The target is a ROXA-like winged helix domain-containing protein from an unclassified Polynucleobacter.

Target sequence: MEKRFADPRQGATTSPEQLPNELSKQIAVLLRNLKLDQVETFMPGVAEYLSEPKPQAIFTPPEDALDIGQFKSLLSKQALVPHPQTRLLALGKTIFCNGEDMTLGQTPFTQKAWQTLAAKRLLKGSGFIANNPEDSLFEAYLAGWLIFAPNAERWL

Starting binder sequence: PSEAEKKKIRELIAIFKEEFRKLDYAIENKSAEDTLELLVEVVQLHEETLKDFPSPIVSKFSRNGIHRIIFKFMLKEGENN

Predicted starting complex, target first:
């Protein structure tokens, strides 16, 4: 930034309440109302941002998508792995995938499954997922964010 | 949570997701003033929603999304200088 001072008359006509000053005031009010000045409060939002996929990422939902029962059955036989463009980020026990908190409101089994995926990029198991079509592992499968990998070794 | 509560949670999350989609668009395509006006409205919606339906799941979802938008907006403003 240049330190040169503008014409005093020009500076006087440039209102100090211009966008940067008013924006700062409005942001300060938002921060206080949402307790954004505490690191433990705002870091989940930062992690959500950092886990967003690249703008050019392409996820292909499965054409013949399994229902939840078939999904559970197949998971007992084959590994579930992240798509190569899927982003996983751990913040403690909270797992963010592609801009979403995948552990929020989920059962302890599903939360541990996400922690395994984040740590090992591979999940295999049977019977730990309830027959709940809103389970976030199943939703991620339907979105093409997680894929069944007879070819898991090619991805890892 | 009851089935009725789960249904309400899904509805509210969908509402906030749409607002966040609009905010993501605004950060890239609208003035800072227009984007901030929309953000203030979403914060008000967050406060009103949780007054009427205090849910830890909805609270965490909407708060984290608002924090994400604020961080993204501040990064965008820093790039303009």
């Amino acid at each position: 930034m240049e330190k040169r001072f503008a014409d005093p008359r020009q500076g006087a006509t440039t209102s100090p309440e211009q966008l940067p000053n008013e924006l700062s005031k409005q942001i300060a009010v938002l921060l206080r109302n949402l307790k954004l000045d505490q690191v433990e409060t705002f870091m989940p939002g930062v992690a959500e941002y950092l886990s967003e996929p690249k703008p050019q990422a392409i996820f292909t939902p499965p054409e013949d998508a399994l229902d939840i029962g078939q999904f559970k059955s197949l998971l007992s036989k084959q590994a579930l792995v992240p798509h190569p463009q899927t982003r996983l980020l751990a913040l403690g026990k909270t797992i963010f995938c592609n801009g979403e908190d995948m552990t929020l409101g989920q059962t302890p089994f599903t939360q541990k499954a996400w922690q395994t995926l984040a740590a090992k990029r591979l999940l295999k198991g049977s019977g730990f997922i309830a027959n709940n079509p809103e389970d976030s592992l199943f939703e991620a499968y339907l979105a093409g964010w997680l894929i069944f990998a007879p070819n898991a070794e090619r991805w890892l | 949570p009851s089935e009725a509560e789960k249904k309400k949670i899904r509805e509210l999350i969908a509402i906030f997701k749409e607002e966040f989609r609009k905010l993501d668009y605004a950060i890239e395509n609208k003035s800072a003033e227009d984007t901030l006006e929309l953000l203030v409205e979403v914060v008000q919606l967050h406060e009103e929603t949780l007054k009427d339906f205090p849910s830890p799941i909805v609270s965490k979802f909407s708060r984290n999304g608002i924090h994400r938008i604020i961080f993204k907006f501040m990064l965008k403003e820093g790039e303009n200088n």

All structures and binding effects described here are computed, not measured.

What happens when the binder takes I to F at position 57 and N to Y at position 64? The calculation strongly disfavors this mutant. In the baseline, I57 rests on target loop residues L104 and G105, and N64 on target P44. With aromatic rings at these sites, no reliable pose emerges. Crowding is plausible, but neither edit can be singled out.

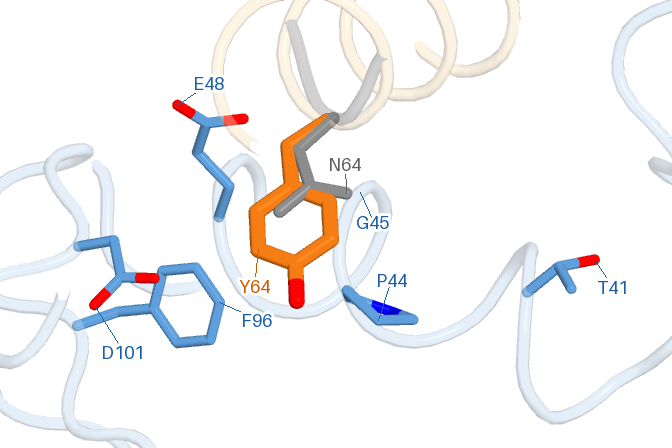
N to Y at binder position 64 near target P44, G45 and E48, with the old side chain gray, the new one orange and target residues blue. Only one of the repeated predictions is pictured each time, with dashes for its possible hydrogen bonds; only those that persist from model to model count as bonds in the text.

How does R to H at position 10 fare? Predicted binding is essentially unchanged, and the baseline stays. Histidine still lies against target E134 but gives up arginine's salt bridge, suggesting that this charge pair contributes little.

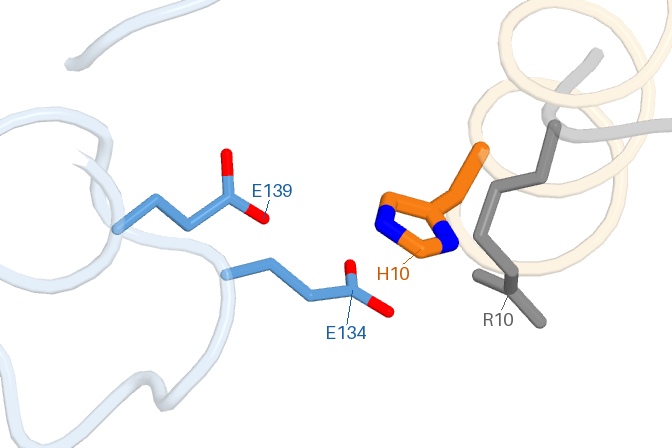
R to H at position 10, with target E134 and E139.

And R to K at position 10? The calculation has no real preference, so arginine remains. Lysine, also long and positive, preserves both the packing and the salt bridge with target E134.

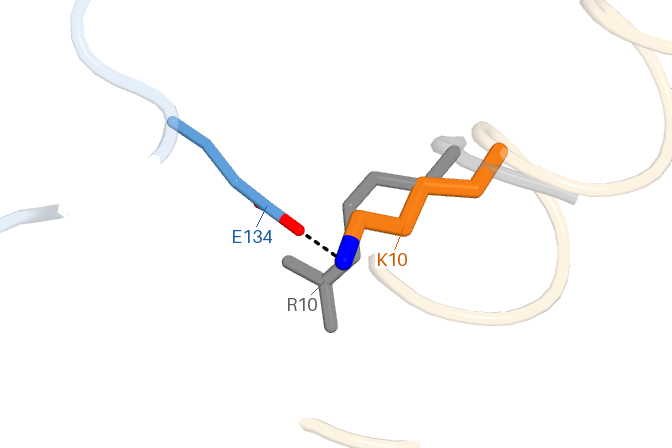
R to K at position 10, with target E134.

What does K to I at position 22 do? It is predicted to strengthen binding, and this mutant becomes the baseline. Neither side chain in the first helix holds a steady target contact here. Elsewhere, binder V40 picks up target Q26 and binder I70 picks up target L34, while binder H67 leaves target L36. The nonpolar residue may help indirectly, by changing how the helices settle.

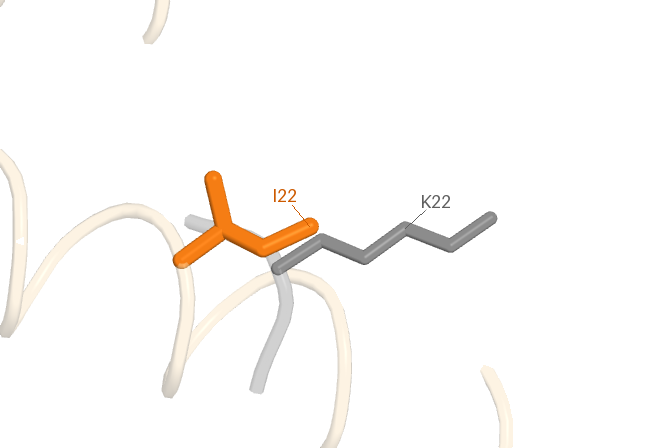
K to I at position 22, with no target residue near enough to draw.

What about E to K at position 41 with N to Y at position 64? A large loss of binding is predicted. Binder E41 only grazes target R4 and binder N64 sits against target P44, but the mutant has no dependable pose. Tyrosine at 64 is a recurring suspect, though it is never tested alone.

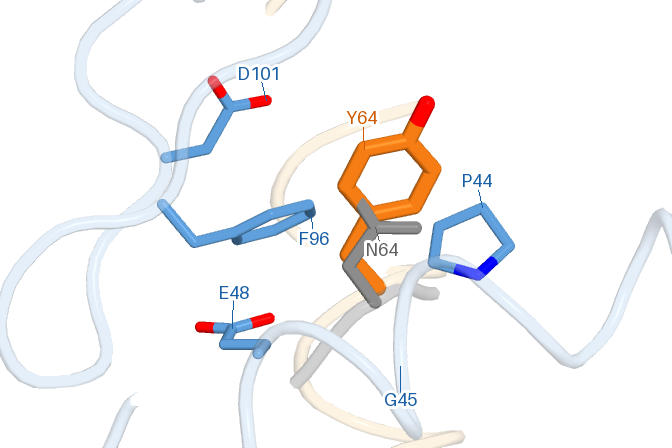
N to Y at position 64, with target P44, G45, E48 and D101.

What follows from I to K at position 13? The edit is predicted to weaken binding sharply. Binder I13 has no lasting target contact, whereas K13 forms a salt bridge with target E100, a partner that binder K17 loses. Binder K6 now pairs with target E134, but binder R10 stops packing there and binder E3 brings a like charge close. Isoleucine may support the binder's own fold, at a value the new bridges cannot replace.

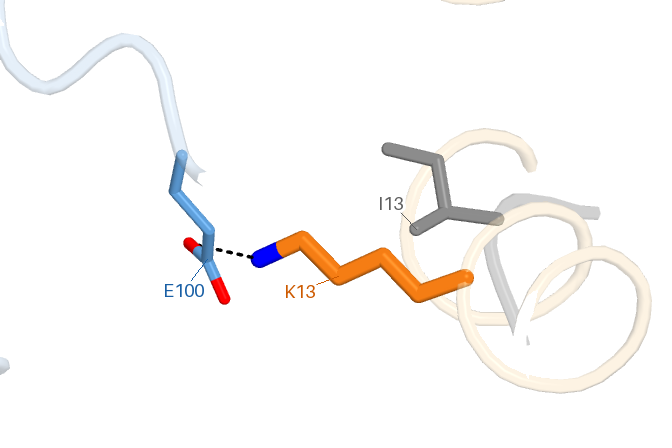
I to K at position 13 beside target E100, with the old binder laid onto the new pose.

What comes of H to M at position 67, R to H at position 68 and K to R at position 72? The set is heavily disfavored by the calculation. In the baseline's third helix, H67 hydrogen-bonds to the backbone of target T41, R68 pairs with target E48 and E52, and K72 contacts target Y49 and E52. The mutant cannot be placed with confidence. Methionine cannot reproduce that hydrogen bond and histidine is shorter and mostly neutral, so either could be responsible.

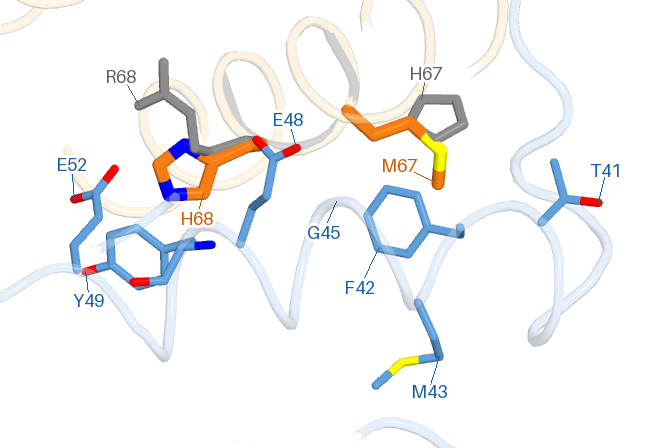
H to M at position 67 and R to H at position 68, laid onto the earlier pose near target T41, F42, E48 and E52.

How about K to Q at position 60, F to L at position 61 and I to K at position 70? Predicted binding falls steeply. Binder K60 and F61 lean on target L104, and binder I70 on target L34; after the edits, the pose is uncertain. A charge at the nonpolar contact made by position 70 is one possible cause.

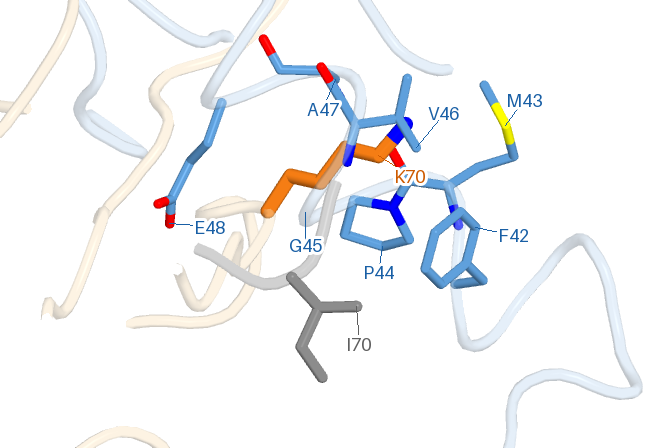
I to K at position 70, laid onto the earlier pose near target F42, M43 and V46.

What is the effect of V to L at position 43, K to R at position 60 and K to F at position 72? This combination is strongly disfavored. Baseline V43 meets target L30, K60 meets target L104, and K72 lies on target Y49 while pairing with E52. No trustworthy pose remains. Added bulk or the lost charge could explain it, but the edits cannot be separated.

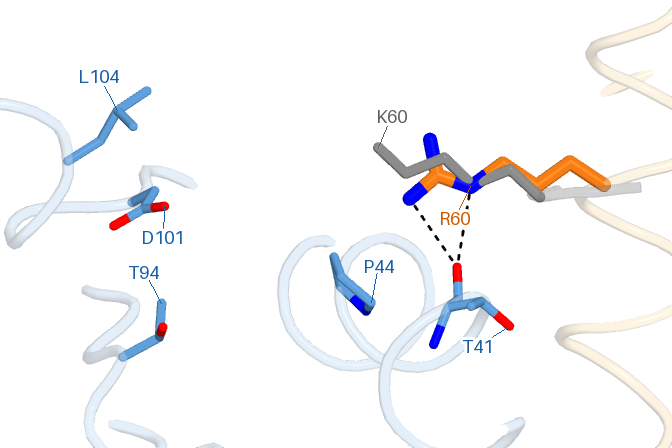
K to R at position 60, with target D101 and L104.

What results from E to R at position 37, E to L at position 41 and F to Y at position 61? Predicted binding holds about level, and the edits are not kept. Binder R37 lies more fully on target L23 than glutamate does, L41 drops a faint contact with target R4, and Y61 keeps the ring contact with target L104. These sites seem tolerant, unless the effects cancel.

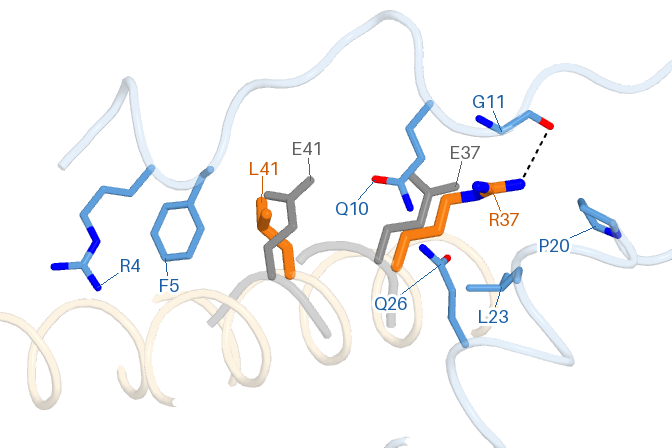
E to R at position 37 and E to L at position 41, with target R4, F5 and L23.

How does the binder respond to K to R at position 7, R to K at position 10 and N to D at position 80? The calculation rates this mutant far below the baseline and finds no convincing pose. Of the original residues, only R10 steadily touches the target, at E134. Lysine there is neutral alone, so the contacts do not explain the drop.

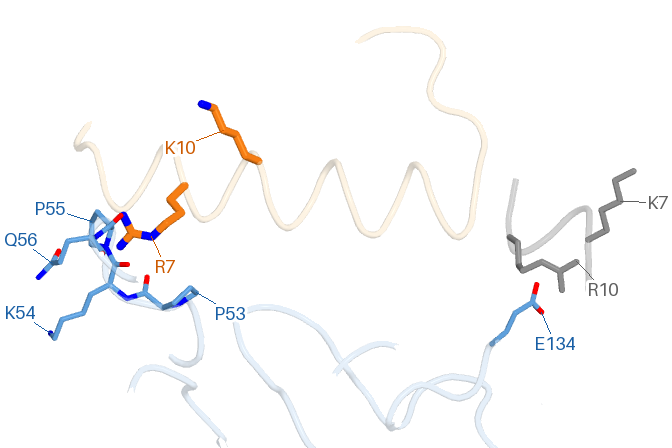
R to K at position 10 and K to R at position 7, laid onto the earlier pose near target K54 and E134.

What about L to K at position 39 with E to R at position 41? Together they are predicted to weaken binding greatly, leaving the pose unresolved. In the baseline's second helix, L39 packs against target L30 and E41 brushes target R4. Lysine would put a charge on a nonpolar patch, and arginine might repel R4; either or both may matter.

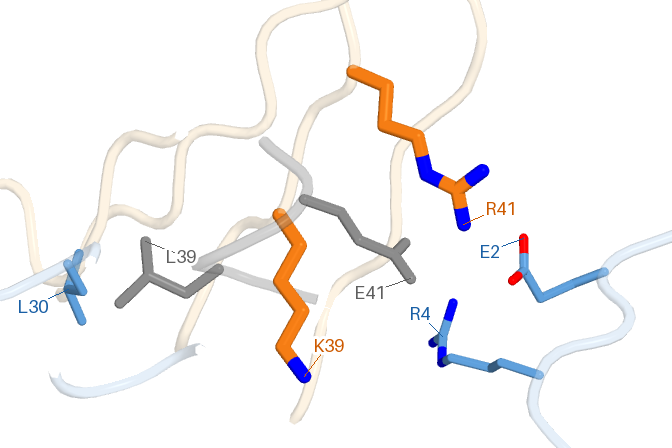
E to R at position 41 and L to K at position 39, laid onto the earlier pose near target R4 and L30.

What happens with A to L at position 32 and R to L at position 63? The pair is favored by the calculation and becomes the baseline. Binder L32 reaches target R4, which alanine does not, and binder L63 lightly touches target L34 and T41, where arginine skims only T41. Binder F61 and N64 lose their packing on target L104 and P44. Extra nonpolar contact may help, though the credit cannot be divided.

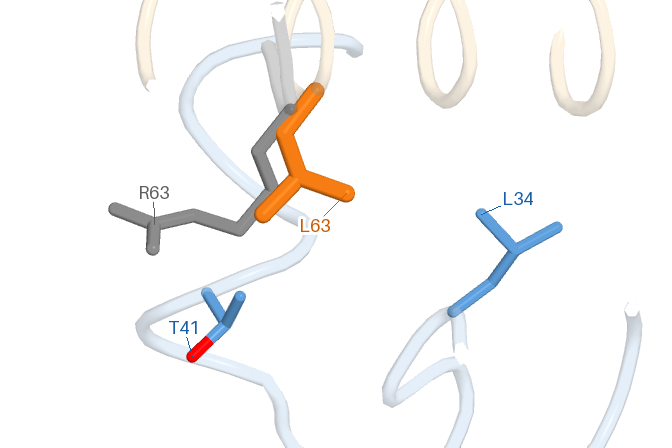
R to L at position 63, with target L34 and T41.

How does T to V at position 49 turn out? It makes little predicted difference and is left behind. The pose shifts, but neither of these similarly shaped binder side chains steadily touches the target.

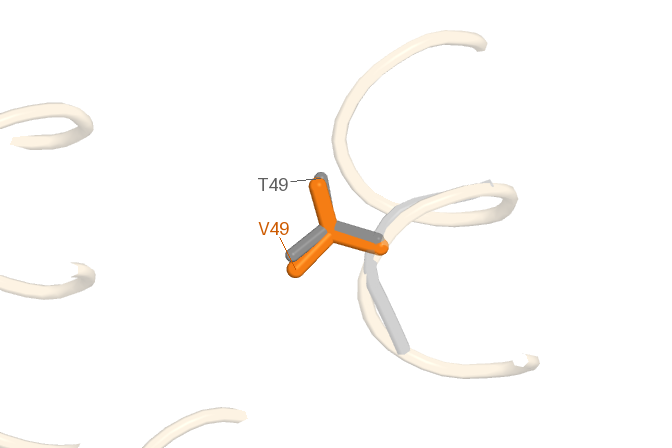
T to V at position 49, with the old binder laid onto the new pose and no target residue close enough to draw.

What does R to K at position 10 do on this baseline? The calculation is indifferent, and arginine stays. Lysine retains the salt bridge with target E134 but not the packing, while binder E33 gains contact with target P20. The exact side chain at 10 appears to matter little.

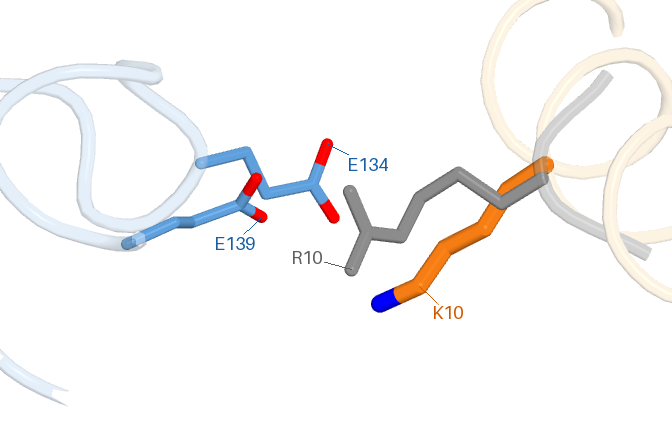
R to K at position 10, with target E134 and E139.

And R to G at position 68? The predicted cost to binding is large. Binder R68 stretches across target helix residues G45, E48 and Y49, forming salt bridges with E48 and nearby E52. Glycine merely grazes G45 and Y49, and binder L75 also loses Y49. New packing by binder V40 and N64 does not compensate. Arginine's reach and charge probably suit this acidic patch, and glycine may also loosen the helix.

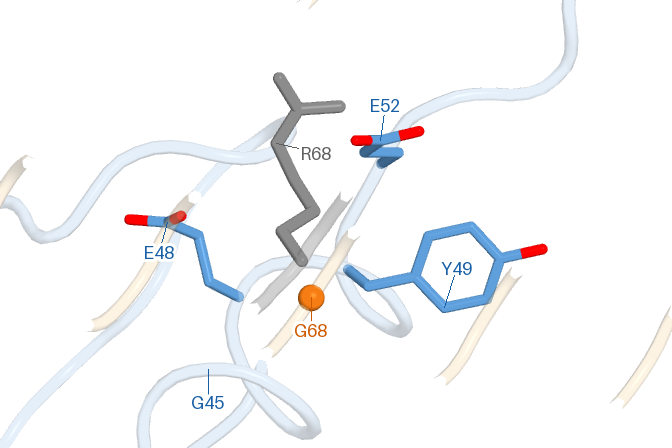
R to G at position 68, with target G45, E48, Y49 and E52.

What follows from A to E at position 4, R to K at position 10 and S to D at position 59? The mutant is strongly disfavored, with no credible pose. Binder A4 and S59 lack steady target contacts, and the edit facing target E134 is neutral alone. The added negative charges are suspects, but the contacts offer no explanation.

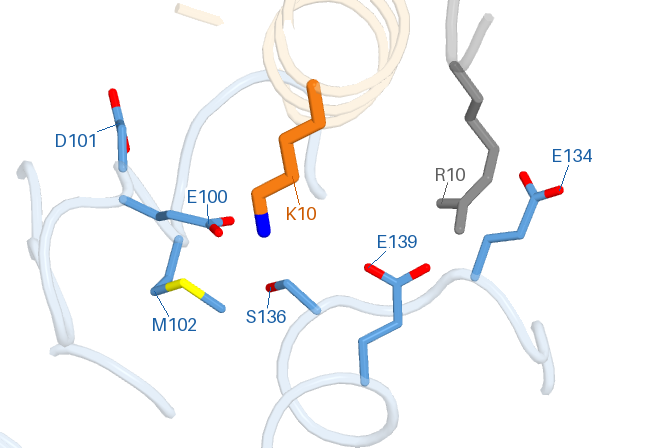
R to K at position 10, laid onto the earlier pose near target E134 and E139.

What comes of E to R at position 18, L to A at position 32 and N to D at position 64? They are predicted to strengthen binding, and the mutant becomes the baseline. Binder position 18 has no steady target contact either way, and restoring A32 gives up target R4. Where binder N64 skims the surface, D64 sits near target E48 and D101, which share its charge. Binder V40 moves from target Q26 to I27. These contacts do not account for the gain.

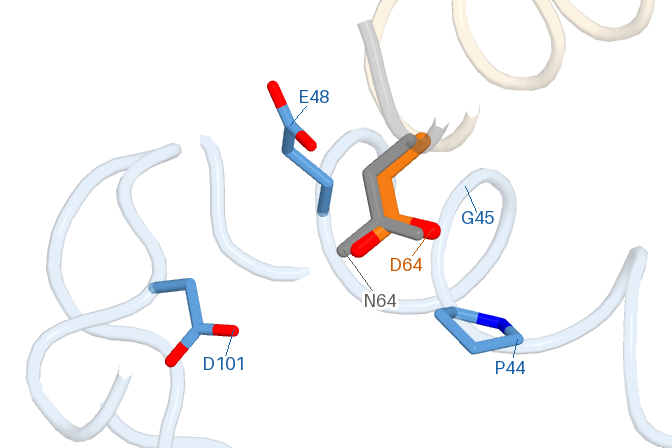
N to D at position 64, with target P44, G45, E48 and D101.

This mutant is the best overall, with a confidently modelled interface and far stronger predicted binding than the start. It carries R18, I22, L63 and D64.

Final binder sequence: PSEAEKKKIRELIAIFKREFRILDYAIENKSAEDTLELLVEVVQLHEETLKDFPSPIVSKFSLDGIHRIIFKFMLKEGENN

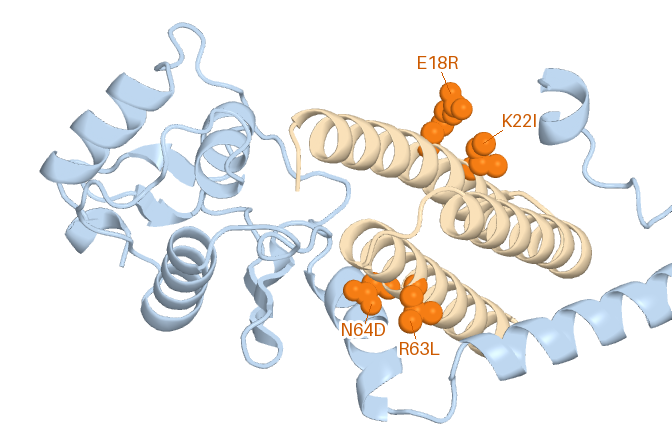
The final complex, with the target pale blue, the binder pale orange and side chains that differ from the start as orange spheres.

So what does this target want from a binder? The predictions favor a third helix with a long, positive R68 facing target E48 and E52, the contact best supported by a single edit. Beside it, H67 hydrogen-bonds to the backbone of target L34 and T41, aromatic F71 covers target F42, V46 and Y49, and K72 and L75 lie on Y49.

They also favor nonpolar side chains on the target's exposed hydrophobic residues: binder V40 and V43 on L30, L63 and I66 on L34, I70 on L36, I57 on L104, and I22 and L45 on F5. Binder position 10 accepts R, K or H.

The calculation argues against glycine at 68 and lysine at 13, even though the latter makes a salt bridge. Tyrosine at 64 and lysine at 39 or 70 also look risky, but that evidence comes only from combined edits.